The starting design is a 64-residue minibinder whose two helices lie against a bacterial VapC family toxin, from a type II toxin-antitoxin system. Structures and binding outcomes alike are computed predictions, and none has been checked by experiment.

Target sequence: MSLTFDTGALIGLERRRHAIRKVFVTAIENDVPIVVPTVVIAEWWRRGAHEKERAAILRSVRVEALGVHTARLAGIAVGLVPGAGTIDAIVMASAALRGDTVYTSDLDDLARLRDRVPEFAAVQVLPA

Starting binder sequence: DDEKAEKRFKAALGYQRNLAVIQYIYANKAKNASPEEKKKIYKEFLEARRKLAKEFRKKLEEIQ

Predicted complex (target, then binder):
Amino acid sequence: MSLTFDTGALIGLERRRHAIRKVFVTAIENDVPIVVPTVVIAEWWRRGAHEKERAAILRSVRVEALGVHTARLAGIAVGLVPGAGTIDAIVMASAALRGDTVYTSDLDDLARLRDRVPEFAAVQVLPA
Amino acid sequence: DDEKAEKRFKAALGYQRNLAVIQYIYANKAKNASPEEKKKIYKEFLEARRKLAKEFRKKLEEIQ
């Protein structure tokens, strides 16, 4: 049993927003893995002042490389949902394959993917 | 604020746990089923999953 954090969730955690910080701490206390797809790392990581904090967060999460099955499912999703972002689709595909809840700052965008892509129908999305 | 976030976290874990249970039950039912029976079993699974999602959304509304 695991959760998925997208880029908005990681930024919220970095900025110490109360709700997502509580989720982060509670997940660790209950031994619930927090999964972050590598494409999210690529979107999130920047060299600079916050690098130490980002490294600490990275050590606390499970990083998942993009596999062919996840990539193909994400591509199907992008084809079905006009305007869907590729990273959003990968996040939802990754979560769907594990049965994760996704924490996001783009609730409406991910909910649209959930509601329109049959393979994503079971993935719950929560605000970060 | 923090209390609501924790409650939503626990509700989401409950949903994930229950979804895994019904996935296991319906996969086991389908194991040796004919193609026609598999179609019926999948429809029953989708109904059970829809019910879980509805219950989860109700729980989130109550936490508001």
């Amino acid at each position: 049993m695991s959760l998925t954090f997208d880029t908005g969730a990681l930024i919220g955690l970095e900025r110490r927003r109360h709700a997502i910080r509580k989720v982060f701490v509670t997940a660790i206390e209950n031994d619930v893995p927090i999964v972050v797809p590598t494409v999210v790392i690529a979107e999130w990581w920047r060299r600079g002042a916050h690098e130490k904090e980002r490294a600490a967060i990275l050590r606390s999460v499970r990083v998942e490389a993009l596999g062919v099955h996840t990539a193909r499912l994400a591509g199907i999703a992008v084809g079905l949902v006009p305007g869907a972002g590729t990273i959003d689709a990968i996040v939802m595909a990754s979560a769907a394959l594990r049965g994760d809840t996704v924490y996001t700052s783009d609730l409406d965008d991910l909910a649209r993917l959930r509601d329109r892509v049959p393979e994503f129908a079971a993935v719950q999305v929560l605000p970060a | 604020d923090d209390e609501k976030a924790e409650k939503r976290f626990k509700a989401a874990l409950g949903y994930q746990r229950n979804l895994a249970v019904i996935q296991y039950i319906y996969a086991n039912k389908a194991k040796n089923a004919s193609p026609e029976e598999k179609k019926k079993i999948y429809k029953e699974f989708l109904e059970a999953r829809r019910k879980l999602a509805k219950e989860f959304r109700k729980k989130l509304e109550e936490i508001q």

The first helix supplies most of the interface. Binder F9 rests against target L3, T26 and A27, L13 meets target M1 and V32, and Y15 and Q16 form hydrogen bonds around the target's strands. The second helix reaches target A122, Q124 and L126. Each round applies substitutions to the baseline, the best binder so far.

Round 1 tests R8Q+F56L. In the baseline, R8 lies against target L126 and F56 against target Q124. Predicted binding by this variant trails that of the baseline by a wide margin, and its position on the target cannot be modelled reliably. Both replacements are smaller and may leave this strand poorly covered, but their effects cannot be separated.

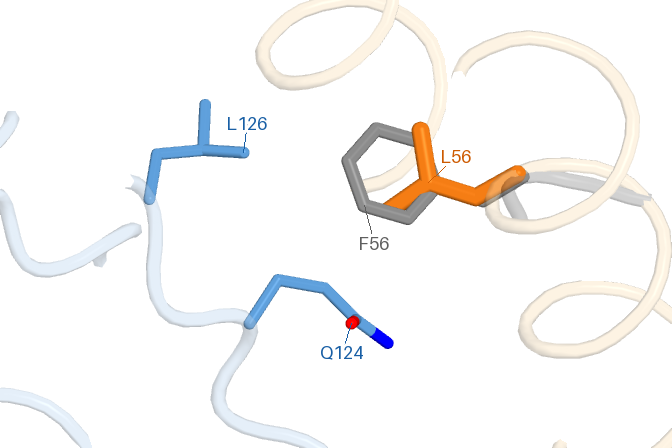
F56L near target Q124 and L126, with the variant laid onto the earlier pose, the old side chain in gray, the new one in orange and target residues in blue. Each close-up shows one of several predicted models, with close polar atoms joined by dashes; the text counts only contacts that most of the models share.

Round 2 tests A12V, at an alanine that touches target T101. With A12V, the binder's predicted hold on the target tightens, and this variant becomes the baseline. Valine keeps T101 and also reaches target L126, so its branched, nonpolar side chain probably fills space that alanine leaves open. Contacts near the start of the helix also rearrange, with binder D2 forming a salt bridge to target K22.

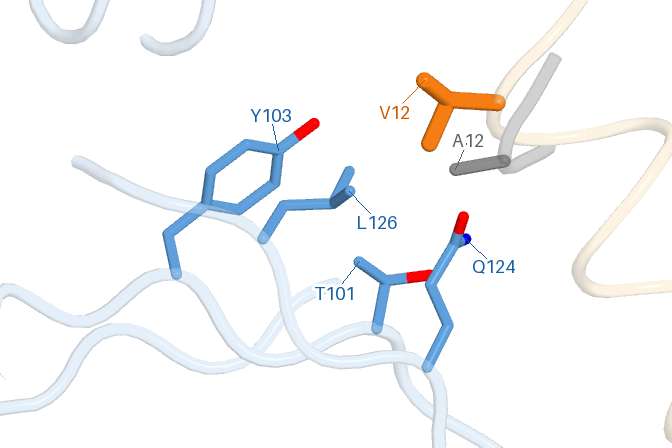
A12V with target T101, Y103, Q124 and L126.

Round 3 tests Y15H+L60Y. Y15 now lies against target Q124, while L60 has no consistent contact. The pair improves predicted binding and is carried forward. H15 stays against Q124, Y60 also lacks a stable partner, and the backbone of binder V12 gains a hydrogen bond to target Q124. The smaller histidine ring may let the helix settle closer to the strand, although neither substitution is tested alone.

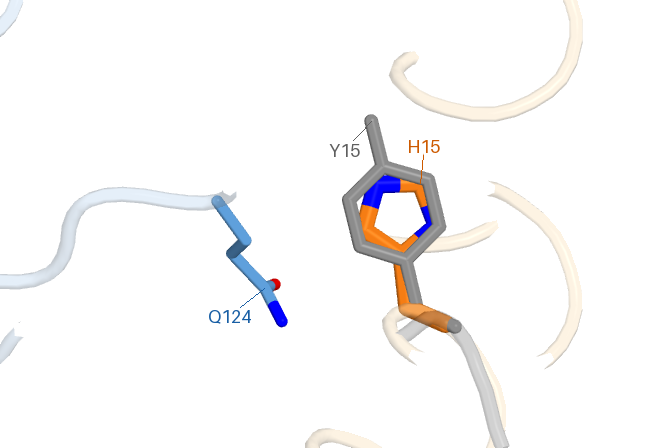
Y15H beside target Q124.

Round 4 tests A5F+R49L. A5 touches target K22. R49 forms a salt bridge with target D115 and a hydrogen bond to the backbone of target A121, but sits near the similarly charged target R114. Against the baseline, the pair likely ties on predicted binding and is not kept. The binder shifts, with F5 spreading over target K22, V23 and T26, and L49 meeting target E119 and A122. The added nonpolar contact may be offset by the loss of the arginine's polar bonds and the V12 backbone hydrogen bond.

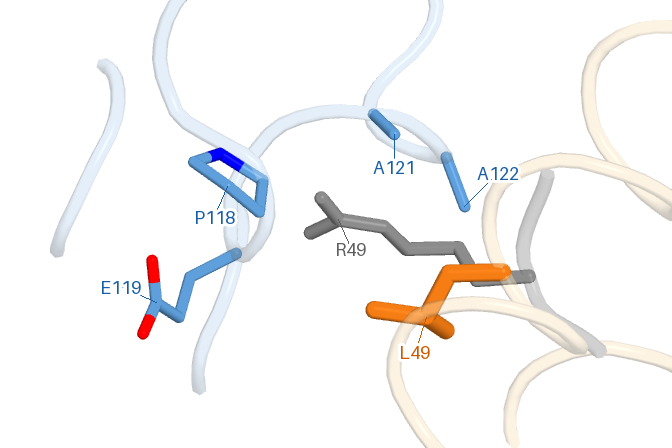
R49L with target P118, E119, A121 and A122, the old binder laid onto the new pose.

Round 5 tests R49L+R50A, replacing the arginine that pairs with target D115 and a neighbor with no regular contact. Predicted binding falls below that of the baseline. The pose again moves and L49 meets target E119 and A122, while A50 only grazes target A121. Binder V12 loses both target L126 and its hydrogen bond to target Q124. Without the larger surface of F5, there may be too little to offset these losses, though R50A could carry its own cost.

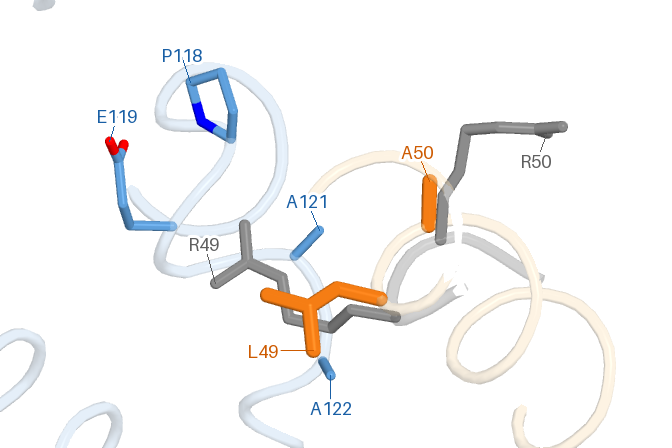
R49L+R50A with target P118, E119, A121 and A122, the old binder laid onto the new pose.

Round 6 tests L13D, at a leucine resting on target M1. With L13D, the modelled hold on the target loosens. Aspartate still touches M1, and binder F9 loses its contact with target N30. The likely cost is placing a charge against a nonpolar patch, where it is partly shielded from water and has no compensating partner.

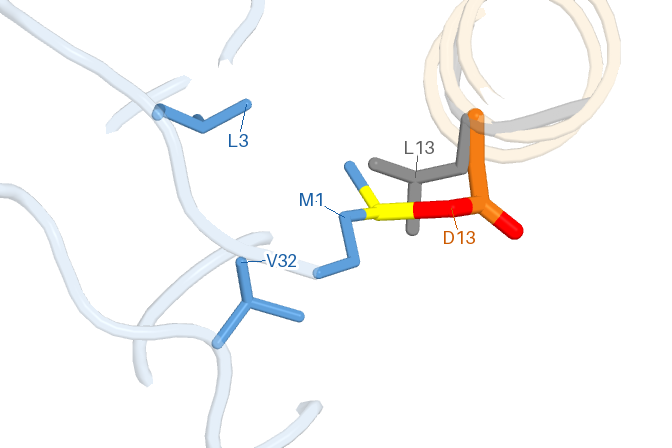
L13D with target M1, L3 and V32.

Round 7 tests Q23K, where glutamine lies against target A122. Q23K has little effect on predicted binding, and the baseline stands. Lysine keeps that contact and adds a hydrogen bond to the backbone of target A96. Such a bond may be worth little when a flexible side chain could bond to water instead.

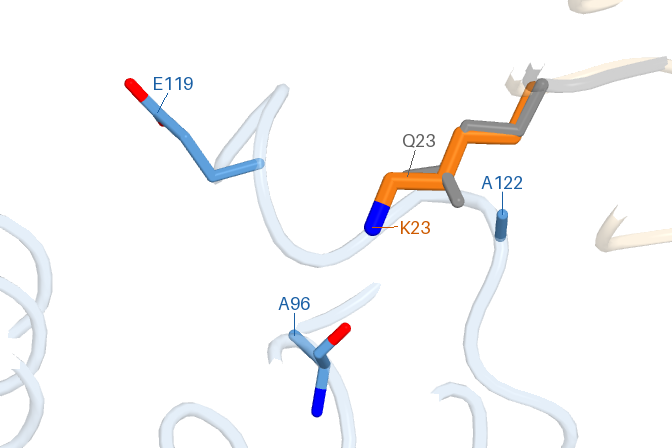
Q23K with target A96, E119 and A122.

Round 8 tests E62S, near the binder's C-terminus, where glutamate has no lasting contact with the target. The variant likely ties with the baseline on predicted binding and is set aside. Serine makes no lasting contact either, consistent with a position outside the interface.

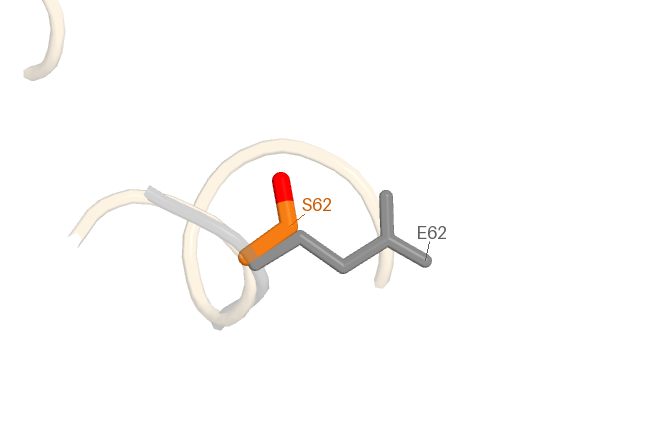
E62S, with no target residue close enough to be drawn.

Round 9 tests Q16A+F45Y+R49L+Q64H. Q16 forms hydrogen bonds with the backbone of target S2, G99 and T101 and with the T101 side chain. F45 touches target A121 and A122, R49 pairs with target D115, and Q64 has no regular partner. Predicted binding trails that of the baseline. In a shifted pose, A16 touches only target M1, Y45 and H64 make no stable contact, and L49 meets target E119 and A122. Alanine cannot replace the glutamine's hydrogen bonds, a plausible cause that the accompanying substitutions leave unconfirmed.

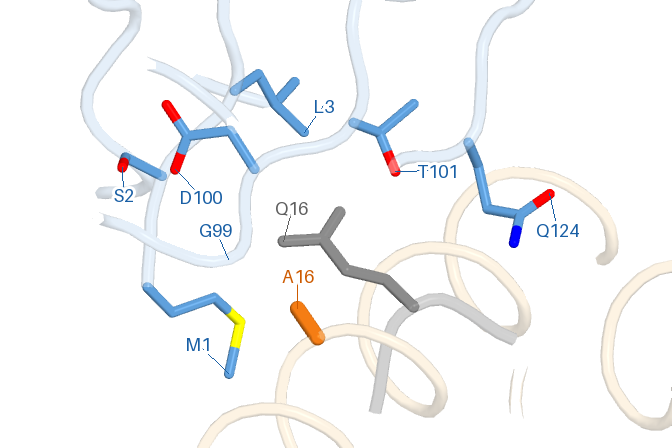
Q16A with target M1, S2, L3, G99, D100, T101 and Q124.

Round 10 tests L13Y+L19V+Y42S+F45W. L13 touches target M1, L19 spans target A122 and Q124, Y42 meets target P118 and A121, and F45 meets target A121 and A122. With these substitutions, the predicted hold loosens. The binder moves, Y13 keeps M1, V19 retains only A122, and both S42 and W45 disengage. Reduced coverage of the target surface from P118 to Q124 may explain the decline, but no single substitution can be blamed.

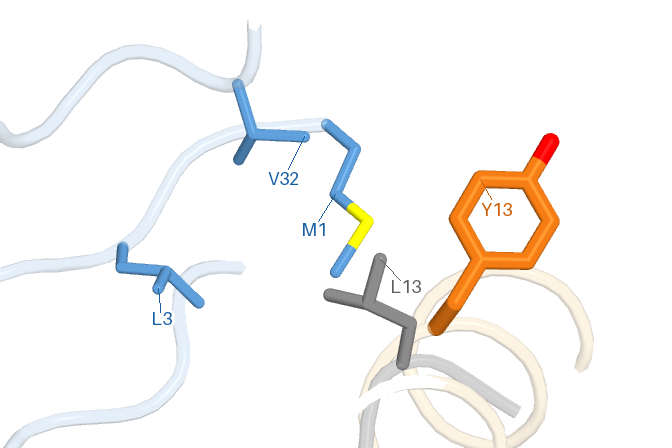
L13Y with target M1, L3 and V32.

Round 11 tests L19F alone, at the leucine spanning target A122 and Q124. L19F sharply weakens predicted binding. Phenylalanine keeps only A122. Binder V12 loses its hydrogen bond to target Q124, and binder Q16 loses its bond to target G99 and its contact with target D100. The rigid ring probably fits poorly here and disturbs the neighboring polar contacts, outweighing new contacts made by binder L13 and F56.

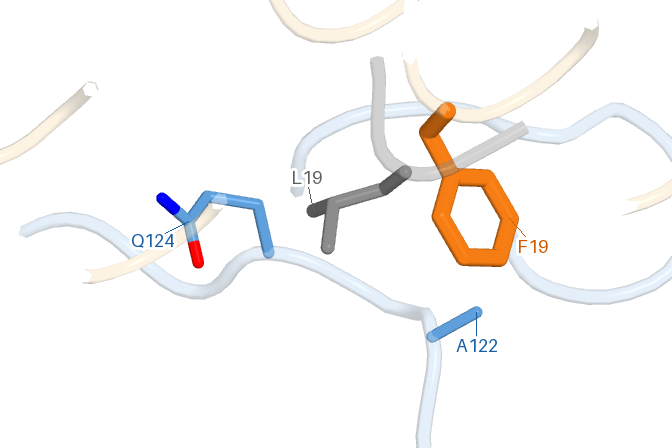
L19F with target A122 and Q124.

Round 12 tests E6M, at a glutamate close to the negatively charged target E29. Against the baseline, E6M likely ties on predicted binding and is not adopted. Methionine removes the like-charge pairing and rests on target T26 and N30, but binder F9 loses N30. The result suggests an exchange of similar contacts and little cost from the original repulsion.

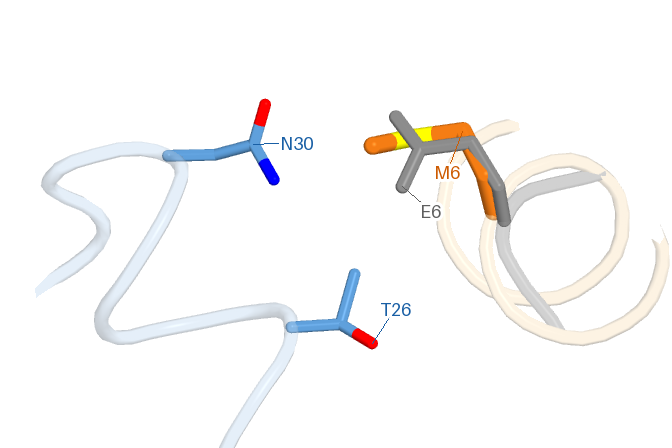
E6M with target T26 and N30.

Round 13 tests F9I+L19A+Y42F+R49P. F9 covers target T26, A27, N30 and V32, and L19 spans target A122 and Q124. Y42 meets target P118 and A121, and R49 pairs with target D115. Predicted binding falls far behind that of the baseline. I9 keeps only T26, A19 just brushes A122, F42 loses steady contact, and P49 touches A121 and A122. Smaller side chains probably leave gaps along the first helix, while proline may distort the second. Their separate contributions are unknown.

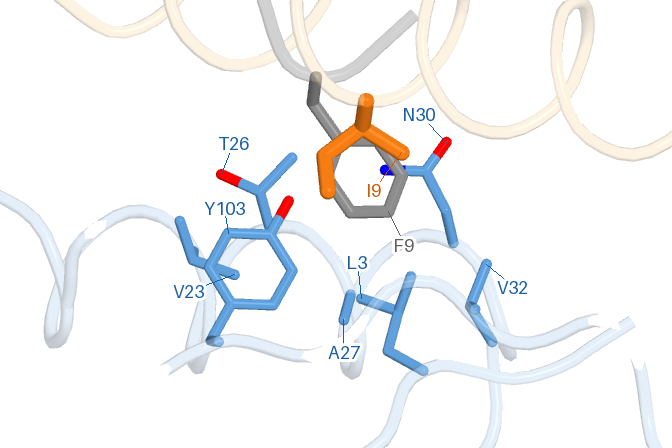
F9I with target L3, V23, T26, A27, N30, V32 and Y103.

Round 14 tests D1S+A5F+E6K+Q16A. D1 has no consistent contact, A5 touches target K22, E6 sits near target E29, and Q16 bonds to target S2, G99 and T101. With this set, the computed hold on the target loosens. The pose shifts and F5 again covers target K22, V23 and T26, but S1 only skims K22, K6 finds no stable partner, and A16 makes faint contact with target M1 and G99. As in round 9, the decline accompanies loss of the Q16 hydrogen bonds, which strengthens the case for glutamine without isolating it.

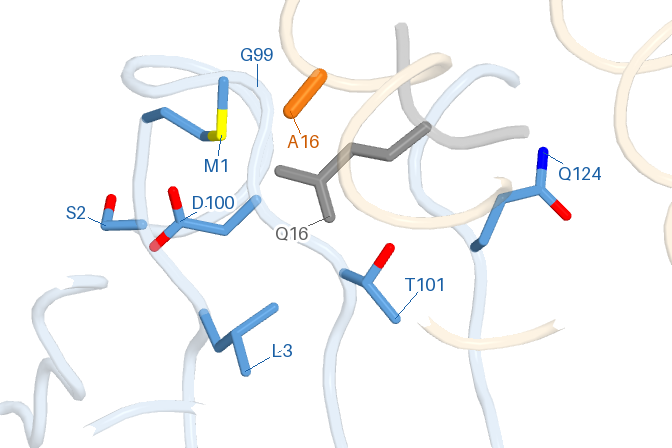
Q16A with target M1, S2, L3, G99, D100, T101 and Q124.

Round 15 tests A5F+N32G+R49L+A53G. A5 touches target K22 and R49 pairs with target D115, while N32, in the binder's loop, and A53, in its second helix, have no regular contact. The combination improves predicted binding and becomes the baseline. In the shifted pose, F5 covers target K22, V23 and T26, L49 meets target E119 and A122, and binder H15 gains a hydrogen bond to the A122 backbone. G32 stays clear of the target, and G53 lightly touches target A121, A122 and Q124.

Because A5F+R49L only ties in round 4, the difference lies with one or both glycines in this setting. G53 may let the helix approach more closely, and G32 may ease the turn between helices, but the contacts do not settle the question.

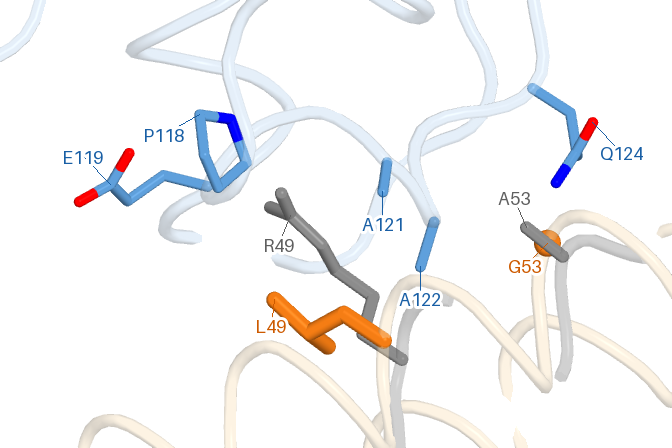
R49L+A53G with target P118, E119, A121, A122 and Q124, the old binder laid onto the new pose.

Round 16 tests F5A+E6K+L13M+Q16L. F5 covers target K22, V23 and T26, E6 now has no steady partner, L13 touches target M1 and V32, and Q16 bonds to target S2, G99 and T101. Against the baseline, the variant likely loses heavily on predicted binding. No dependable bound arrangement emerges, so new contacts cannot be assigned. Removing the F5 ring while putting a nonpolar leucine against the target's polar backbone groups plausibly undermines separate parts of the interface at once.

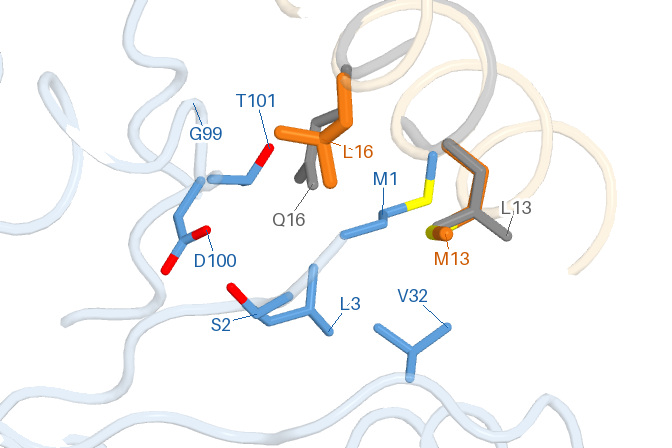
Q16L+L13M with target M1, S2, L3, V32, G99, D100 and T101, the variant laid onto the earlier pose.

Round 17 tests R57Q, at an arginine that lies against the similarly charged target R114. Predicted binding resembles that of the baseline, which is retained. Glutamine only brushes target R114, D115 and Q124, and binder H15 loses its hydrogen bond to Q124. Any relief from repulsion may be balanced by the lost contacts.

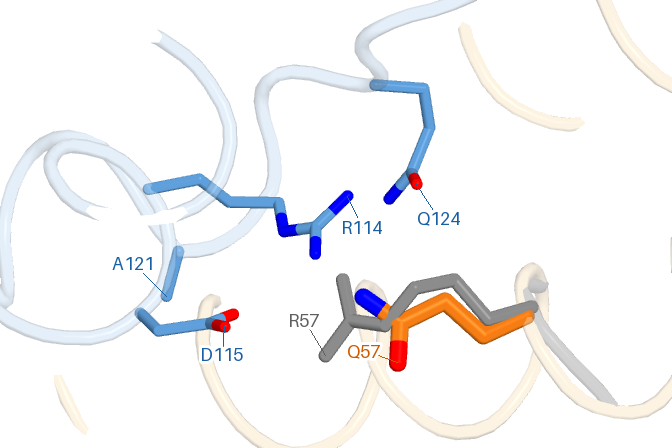
R57Q with target R114, D115, A121 and Q124.

The best design is the round 15 variant, which carries A5F+A12V+Y15H+N32G+R49L+A53G+L60Y relative to the start. Its interface is modelled with confidence, and its predicted binding is far better than that of the starting design.

Final binder sequence: DDEKFEKRFKAVLGHQRNLAVIQYIYANKAKGASPEEKKKIYKEFLEALRKLGKEFRKKYEEIQ

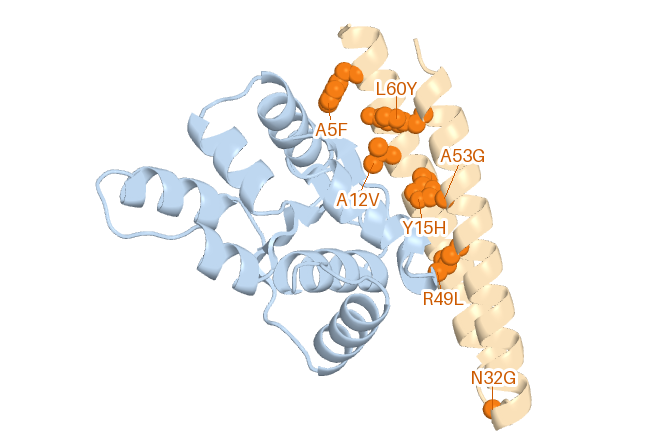
The whole final complex, with the target in pale blue, the binder in pale orange and side chains that differ from the start as orange spheres.

For this target, the predictions favor a first helix with well-fitted nonpolar side chains around a polar center. Aromatic F5 and F9 cover the target helix from K22 to A27, valine at position 12 suits the space by target T101, and L13 covers target M1 and V32. Glutamine at position 16 bonds to the backbone of target S2, G99 and T101, H15 bonds to target A122 and Q124, and leucine at 19 fits beside A122. On the second helix, Y42, L46 and L49 cover target P118, E119 and A122, while F56 and Y60 meet target Q124 and L126. F5 and L49 are favored as a set with the glycines at 32 and 53. The clearest single substitutions to avoid are aspartate at 13 and phenylalanine at 19. Combined substitutions also argue against replacing Q16, shrinking F9 or L19, or shortening R8 and F56 together. Relieving like charges at 6 or 57, adding a lysine hydrogen bond at 23 and placing serine at 62 bring no clear predicted gain.